Interviewer: We start with a 78-residue minibinder: SVEEIKEKVSDAIRKAKEILKKGDSPEALEEVIDIFDDVIKELKKAIDNSDDEEVKAELILTLEQIIKRLMDFLLIVQ

Its target is a YbaB/EbfC family DNA-binding protein from Micromonosporaceae: MDRVDREANAGLRARFDDVHAQYTKMREGVKDLQDDLAAMEVRVASPDGMVTVVVGPRGNLKSLTLDKRAYQQHPPERLAALIVQACQRAESAVAGAVQQRLGRMLPEGSGLDEVLRRHDQRMGYSDDKR

Structure prediction before any mutation:
Amino acid sequence: MDRVDREANAGLRARFDDVHAQYTKMREGVKDLQDDLAAMEVRVASPDGMVTVVVGPRGNLKSLTLDKRAYQQHPPERLAALIVQACQRAESAVAGAVQQRLGRMLPEGSGLDEVLRRHDQRMGYSDDKR
Amino acid sequence: SVEEIKEKVSDAIRKAKEILKKGDSPEALEEVIDIFDDVIKELKKAIDNSDDEEVKAELILTLEQIIKRLMDFLLIVQ
């Protein structure tokens, strides 16, 4: 009994050291990560090209461009739907890009999958966090 | 004690939130990292001095909490 507990205890110290190394690697990469995320954006156009949105890494809308013909092509409610749909597609794409970039920092077996999963489900977890 | 360290970690996370609320400059993030480094040094000392399995498990969870919080803050700072 005590021998098994001592072996589990020694394994816990090794696990702590592994997690500590993960922190150290992440900390050393913070500046490059900040630069990459700050430059990250996704541009999405509606199928007819009348609406273009640019979205940043947190799903934030950075720009919205309407072609001068947009009002001729669509009644207001349809144009609004096209804008929302373009934003949704852009948010999904940028979430994937952020997840991939963060995944490059995380050593395998890190236990940080919850952070990546939460960001991947950004729209869902945003509704859950209201 | 483990409870004292966990309180220090909670305080560090709260301080990091306050710093980043005021501004998300590179200097603010550097201050946050310094705060986390200090607390992590205390975690390392605590696990070095412990043979208690439950204490080590709690220290591991606490360190993982800090890592998760730093990732969350990095997403805020852009």
């Amino acid at each position: 009994m005590d021998r098994v507990d001592r072996e589990a205890n020694a394994g816990l110290r090794a696990r702590f050291d592994d997690v500590h190394a993960q922190y150290t690697k992440m900390r050393e990469g913070v500046k490059d990560l900040q630069d990459d995320l700050a430059a990250m954006e996704v541009r999405v156009a509606s199928p007819d090209g009348m609406v273009t949105v640019v979205v940043g890494p947190r799903g934030n809308l950075k720009s919205l461009t309407l072609d001068k013909r947009a009002y001729q092509q669509h009644p207001p409610e349809r144009l609004a739907a096209l804008i929302v749909q373009a934003c949704q597609r852009a948010e999904s794409a940028v979430a994937g890009a952020v997840q991939q970039r963060l995944g490059r920092m995380l050593p395998e077996g890190s236990g940080l999958d919850e952070v990546l999963r939460r960001h991947d489900q950004r729209m869902g977890y945003s509704d859950d966090k209201r | 004690s483990v409870e004292e360290i966990k309180e220090k970690v909670s305080d560090a996370i709260r301080k990091a939130k306050e710093i980043l609320k005021k501004g998300d400059s590179p200097e603010a993030l550097e201050e946050v990292i310094d705060i986390f480094d200090d607390v992590i040094k205390e975690l390392k000392k605590a696990i070095d001095n412990s043979d208690d399995e439950e204490v080590k498990a709690e220290l591991i969870l606490t360190l993982e909490q800090i890592i998760k919080r730093l990732m969350d803050f990095l997403l805020i700072v852009q």

How does the binder sit?

Designer: Its second and third helices cover a largely hydrophobic helical stripe of the target, including L12, F16, V19, Y23, M26 and V30, with salt bridges to flanking arginines. All structures and outcomes here are model predictions, and experiments might disagree.

Interviewer: Binder I33 touches target R27 and V30, and I60 touches target L12, R15 and F16. Does I33A/I60T improve or worsen binding?

Designer: It greatly worsens predicted binding, leaving no reliable pose. Both side chains shrink, probably giving up hydrophobic contact.

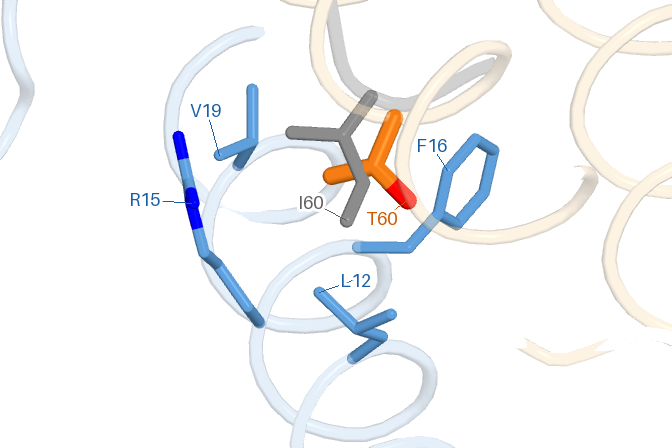
I60T overlaid on the earlier pose near target L12, R15 and F16, with the old side chain gray, the new orange and target residues blue. The close-ups each come from a single predicted structure, whose polar contacts are dashed; some don't hold up in repeat predictions, and the text doesn't count them.

Interviewer: Binder I67 meets target Y23 and M26, and L75 meets target H119. Is I67Y/L75W a stronger or weaker candidate?

Designer: Much weaker, the prediction says, and its placement is uncertain. The large rings may crowd the interface.

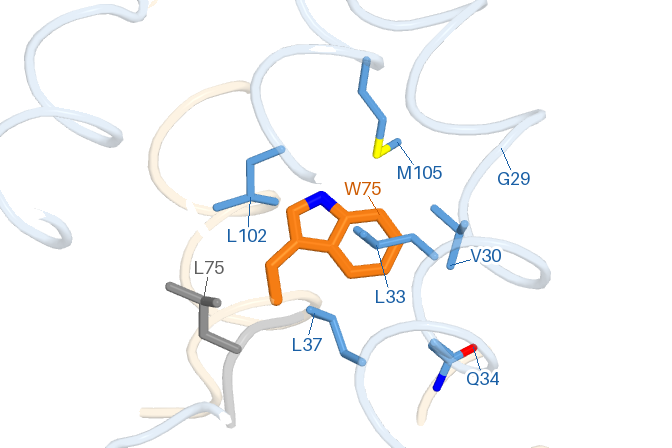
L75W overlaid on the earlier pose near target L33, L37 and L102.

Interviewer: Binder I47 touches target R13 and F16, E53 lies by target D5 and L12, K56 hydrogen-bonds to target N9, and I76 has no steady partner. Would I47M/E53T/K56F/I76D mature affinity?

Designer: No, predicted affinity erodes badly, with no trustworthy pose. Phenylalanine cannot make lysine's hydrogen bonds, though any of these mutations could contribute.

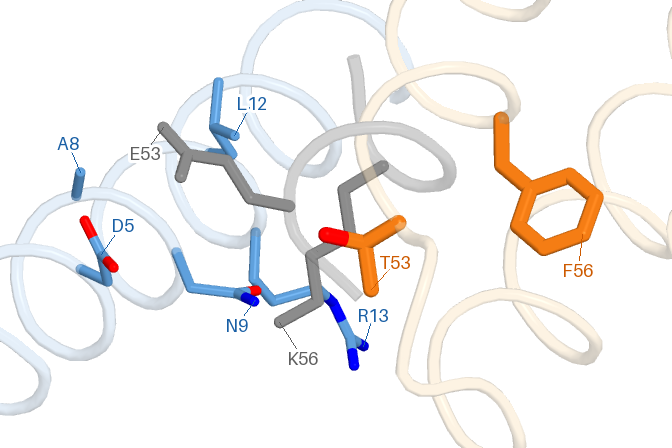
E53T/K56F overlaid on the earlier pose near target D5, N9 and L12.

Interviewer: Binder E64 pairs with target R15, K68 grazes target V115, L74 touches target V30 and L33, and Q78 touches target L37. Tell me whether E64R/K68M/L74V/Q78N affects binding.

Designer: It seems to: predicted binding improves, and this becomes the incumbent, the design that later mutants build on. R64 loses the salt bridge but still touches target V19, M68 rests against target E114 and V115, V74 keeps leucine's partners, and N78 gains a backbone hydrogen bond with target R58. The added packing and hydrogen bond may explain it, but neither is isolated.

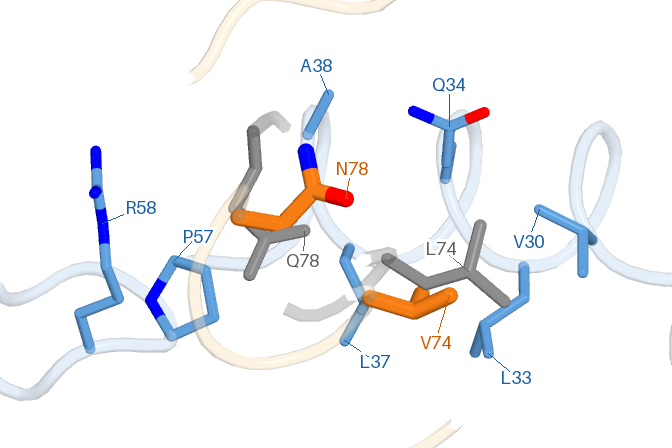
Q78N/L74V near target V30, L33, L37 and R58.

Interviewer: Binder L29 touches target V30 and Q34, K56 bonds to target N9, L63 covers target F16, V19 and H20, and L75 now meets target L37, L102 and H119. Does L29I/K56M/L63V/L75P gain affinity?

Designer: No, computed affinity drops steeply. I29 and P75 only skim the target, M56 loses the hydrogen bonds, and V63 misses target H20. Proline probably also disturbs the binder's helix.

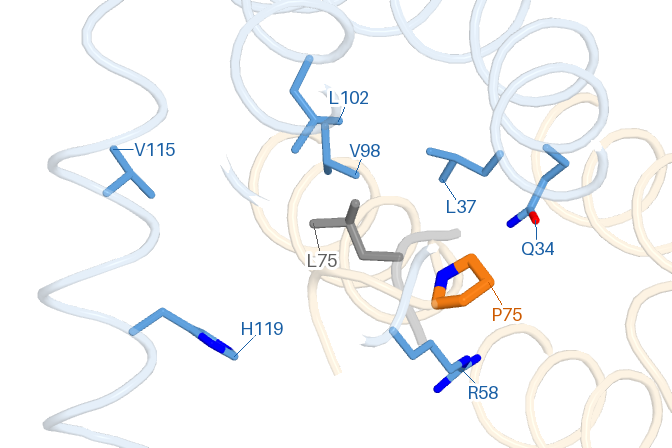
L75P near target L37, L102 and H119.

Interviewer: Binder L29 still meets target V30 and Q34, while I67 lies against target V19, Y23 and M26. Tighter or looser after L29S/I67D?

Designer: Far looser in the model, which finds no dependable pose. Burying aspartate's charge in that hydrophobic patch is probably costly.

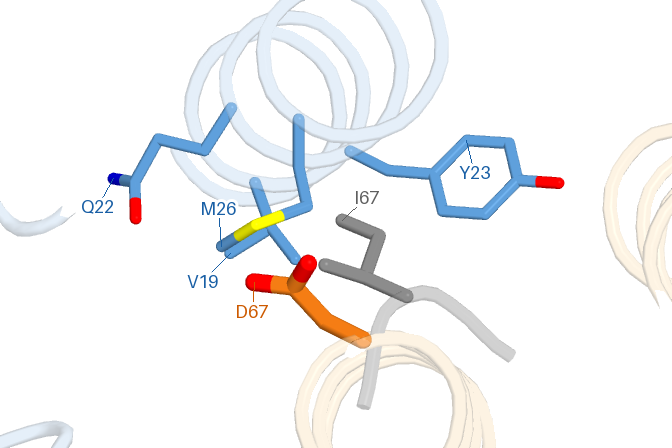
I67D near target V19, Y23 and M26.

Interviewer: Binder F36 brushes target Y23, and R64 rests on target V19. Does F36V/R64K improve or worsen binding?

Designer: Predicted binding worsens severely, with no convincing placement. Those modest contacts don't explain it; perhaps F36 supports the binder's own fold.

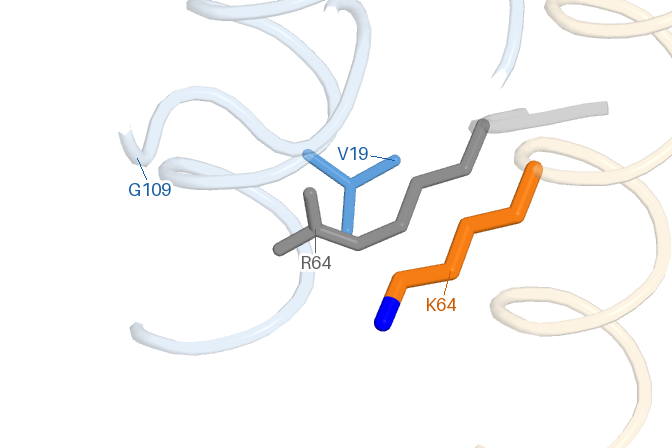
R64K near target V19 and G109.

Interviewer: Binder D24 has no lasting contact, I66 grazes target Y23, and target R118 lies near both binder R69 and its salt-bridge partner, binder D72. Is D24E/I66L/R69F/D72H stronger or weaker?

Designer: Weaker, by prediction. E24 just reaches target R58, L66 and F69 make no steady contact, and H72 only brushes target V115. Losing the salt bridge may outweigh relieving the repulsion between arginines.

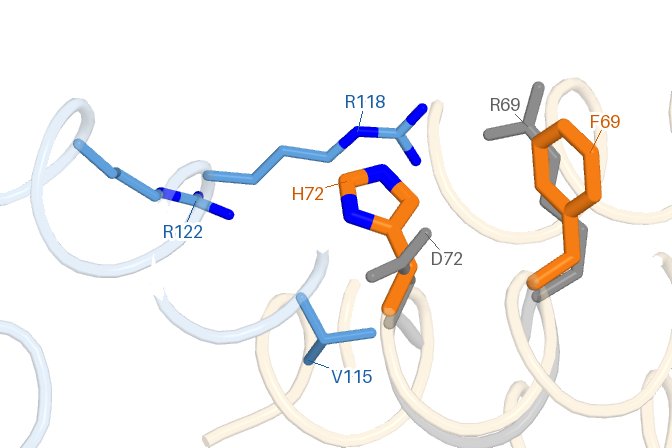
D72H/R69F near target V115, R118 and R122.

Interviewer: Binder D37 hydrogen-bonds to target Y23 and pairs with target R27, while binder D24 remains unengaged. Would D24N/D37R mature affinity?

Designer: No, modelled affinity falls sharply. The binder sits differently, with R37 against target M105, L106 and P107. Reversing the charge beside target R27 probably removes an anchor.

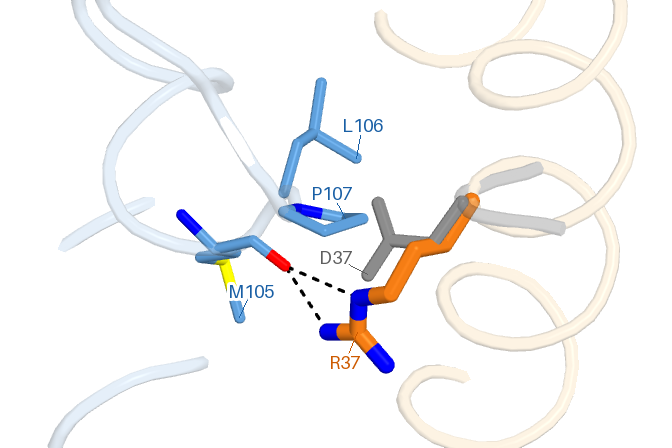
D37R near target M105, L106 and P107, with the old binder overlaid on the new pose.

Interviewer: Binder I40 touches target Y23, and M71 reaches target M26, L33, L102, M105, L106 and V115. Does I40V/M71V affect binding?

Designer: Predicted binding improves, making this the incumbent. V40 retains target Y23, which gains contact with binder F36 and a backbone hydrogen bond with binder D37. V71 keeps only target M26, L102 and V115. Smaller side chains may let the helices settle better, though neither mutation can take sole credit.

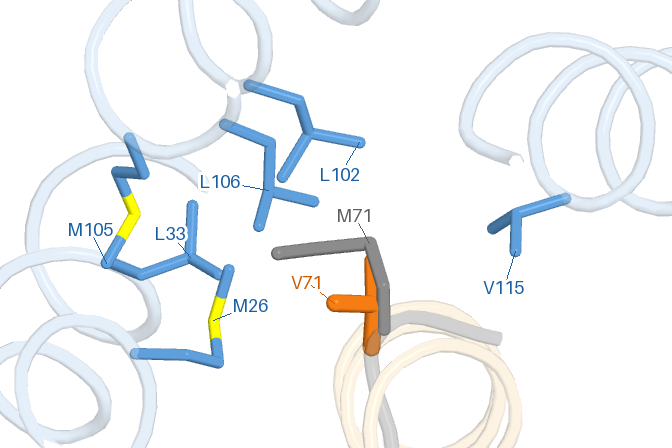
M71V near target M26, L102 and V115.

Interviewer: Binder L63 covers target F16, V19 and H20, and R64 also touches target V19. Does L63V/R64T gain affinity?

Designer: No, it reduces expected affinity. V63 again misses target H20, and T64 hardly reaches target V19. These side chains may simply be too short.

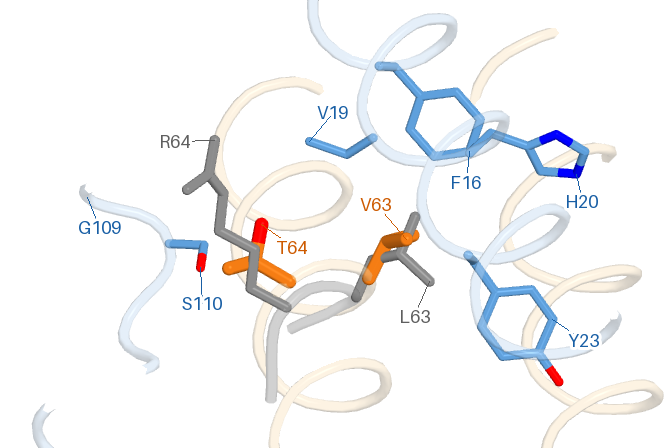
L63V/R64T near target F16, V19 and H20.

Interviewer: Binder I47 contacts target R13 and F16, and I67 now contacts target V19, Q22 and Y23. Tighter or looser after I47W/I67F?

Designer: Looser, the model suggests. W47 adds target L12, and F67 trades target V19 for M26 and L106, but binder D48 loses its salt bridge to target R13. The extra bulk may displace neighbouring contacts.

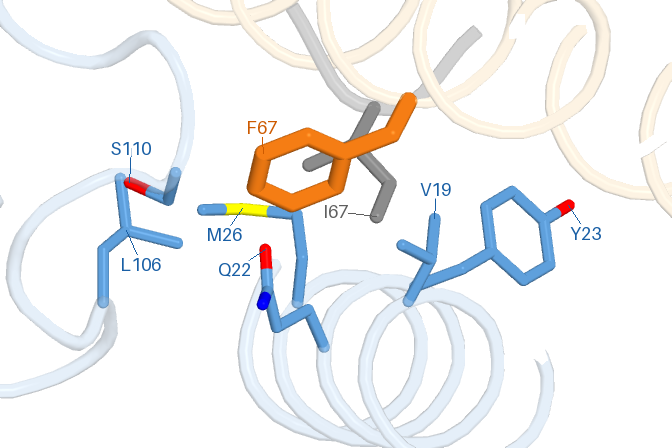
I67F near target Q22, Y23, M26 and L106.

Interviewer: Binder L43 touches target F16, and E53 sits near the like-charged target D5. Does L43F/E53K improve or worsen binding?

Designer: Neither; the prediction looks neutral, so the incumbent stays. F43 keeps target F16 and K53 forms a salt bridge with target D5. That peripheral pair may be too exposed to water to add much.

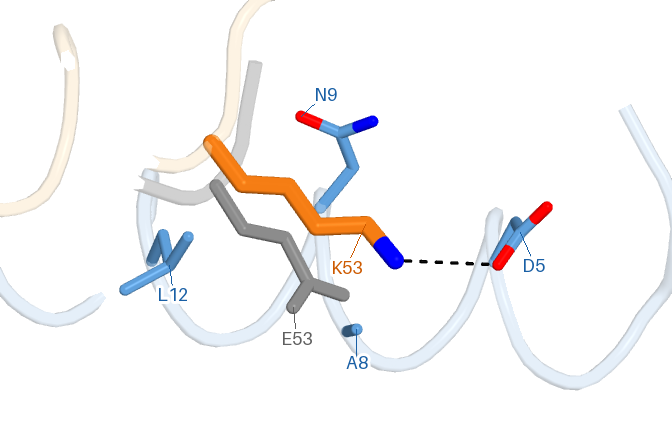
E53K near target D5, N9 and L12.

Interviewer: Binder I33 meets target R27 and V30, V40 meets target Y23, K56 bonds to target N9, and L75 touches target L37, L102 and H119. Is I33Q/V40I/K56R/L75F stronger or weaker?

Designer: Weaker, as computed. Those contacts survive, and F75 even adds target V98 and a backbone hydrogen bond with target R58. However, R56 approaches the like-charged target R13. Repulsion may contribute, but the contacts don't settle it.

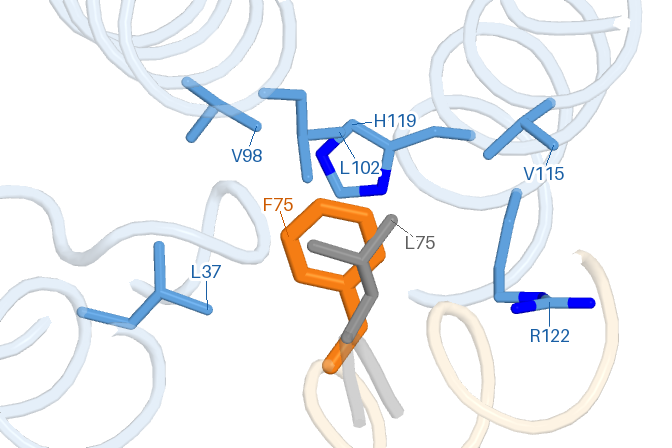
L75F near target L37, V98, L102 and H119.

Interviewer: Back to binder I47, on target R13 and F16, and I67, on target V19, Q22 and Y23. Would I47F/I67L mature affinity?

Designer: Yes, predicted affinity rises, and this becomes the incumbent. F47 adds target L12, while L67 meets target Q22, Y23, M26 and L106. I47W/I67F reaches the same partners, but here binder D48 keeps its salt bridge. This less bulky pair probably fits with less strain.

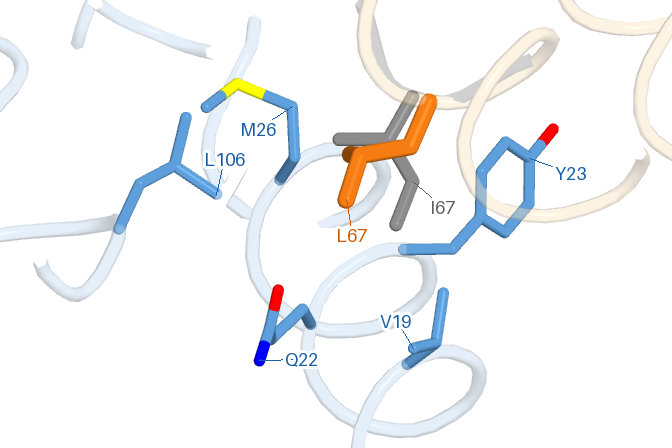
I67L near target Q22, Y23, M26 and L106.

Interviewer: Binder I33 touches target R27 and V30, and K44 lies against target F16 and H20, near R13. Does I33A/K44R affect binding?

Designer: Not appreciably in the prediction, so the incumbent stays. R44 keeps the packing without the nearby like charge. A33 loses target V30, but binder L70 picks it up, and binder E30 and D34 pair with target R27, perhaps compensating. This hints that I60T drives the loss in I33A/I60T, although the backgrounds differ.

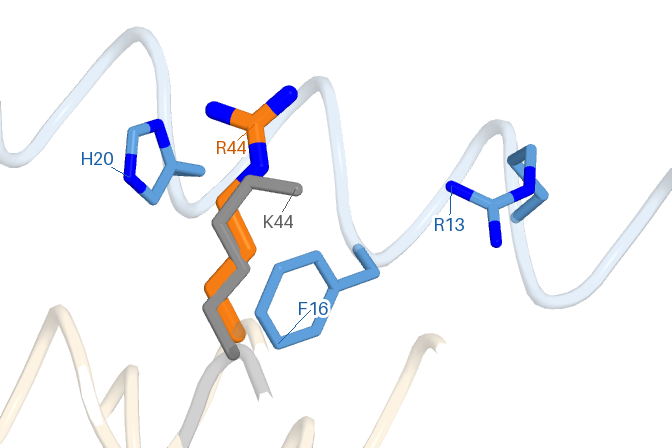
K44R near target R13, F16 and H20.

Interviewer: Binder R69 sits near target R118, and D72 now bridges target R118 and R122. Does R69A/D72E gain affinity?

Designer: No, modelled affinity declines. A69 makes no lasting contact, E72 keeps the bridge to target R118 but not R122, and binder V71 loses target V115. The shorter aspartate may suit that arginine pair better.

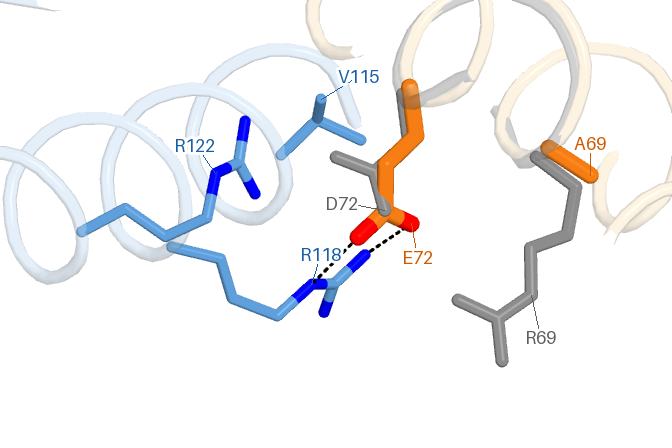
D72E/R69A near target V115, R118 and R122.

Interviewer: Which design comes out best overall?

Designer: The one carrying I40V/I47F/E64R/I67L/K68M/M71V/L74V/Q78N. It is predicted to bind far better than the start, with a confidently modelled interface: SVEEIKEKVSDAIRKAKEILKKGDSPEALEEVIDIFDDVVKELKKAFDNSDDEEVKAELILTLRQILMRLVDFVLIVN

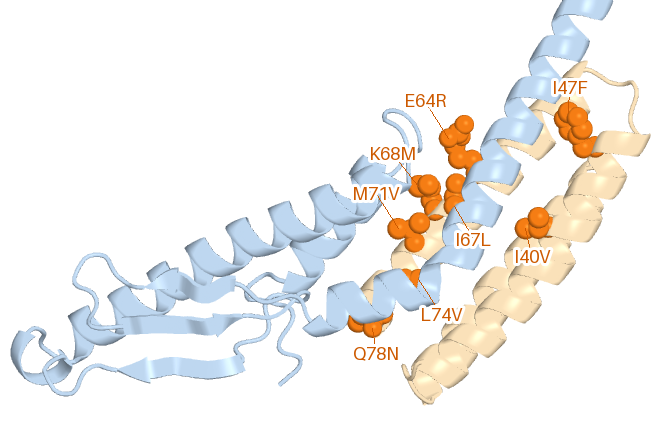
The final complex, with the target pale blue, the binder pale orange and side chains that differ from the start as orange spheres.

Interviewer: So what does this target want from a binder?

Designer: The predictions favor hydrophobic side chains sized to its stripe. Binder F47, I60 and L63 surround target F16, binder V40 and L67 meet target Y23, and the compact binder V71 and V74 cover target M26 and V30. Binder M68 and L75 reach the neighbouring surface around target V115 and H119.

They also favor acids facing arginines: binder D37 at target R27, D48 at target R13, and D72 at target R118 and R122. At the ends, binder K56 and N78 hydrogen-bond with target N9 and R58.

They disfavor, on the binder, reversing the charge at 37, replacing aspartate at 72, shrinking 36, 60 or 63, putting a charge or aromatic ring at 67, and placing proline or an aromatic ring at 75. Because the mutations come in groups, each of these single-position preferences remains an inference.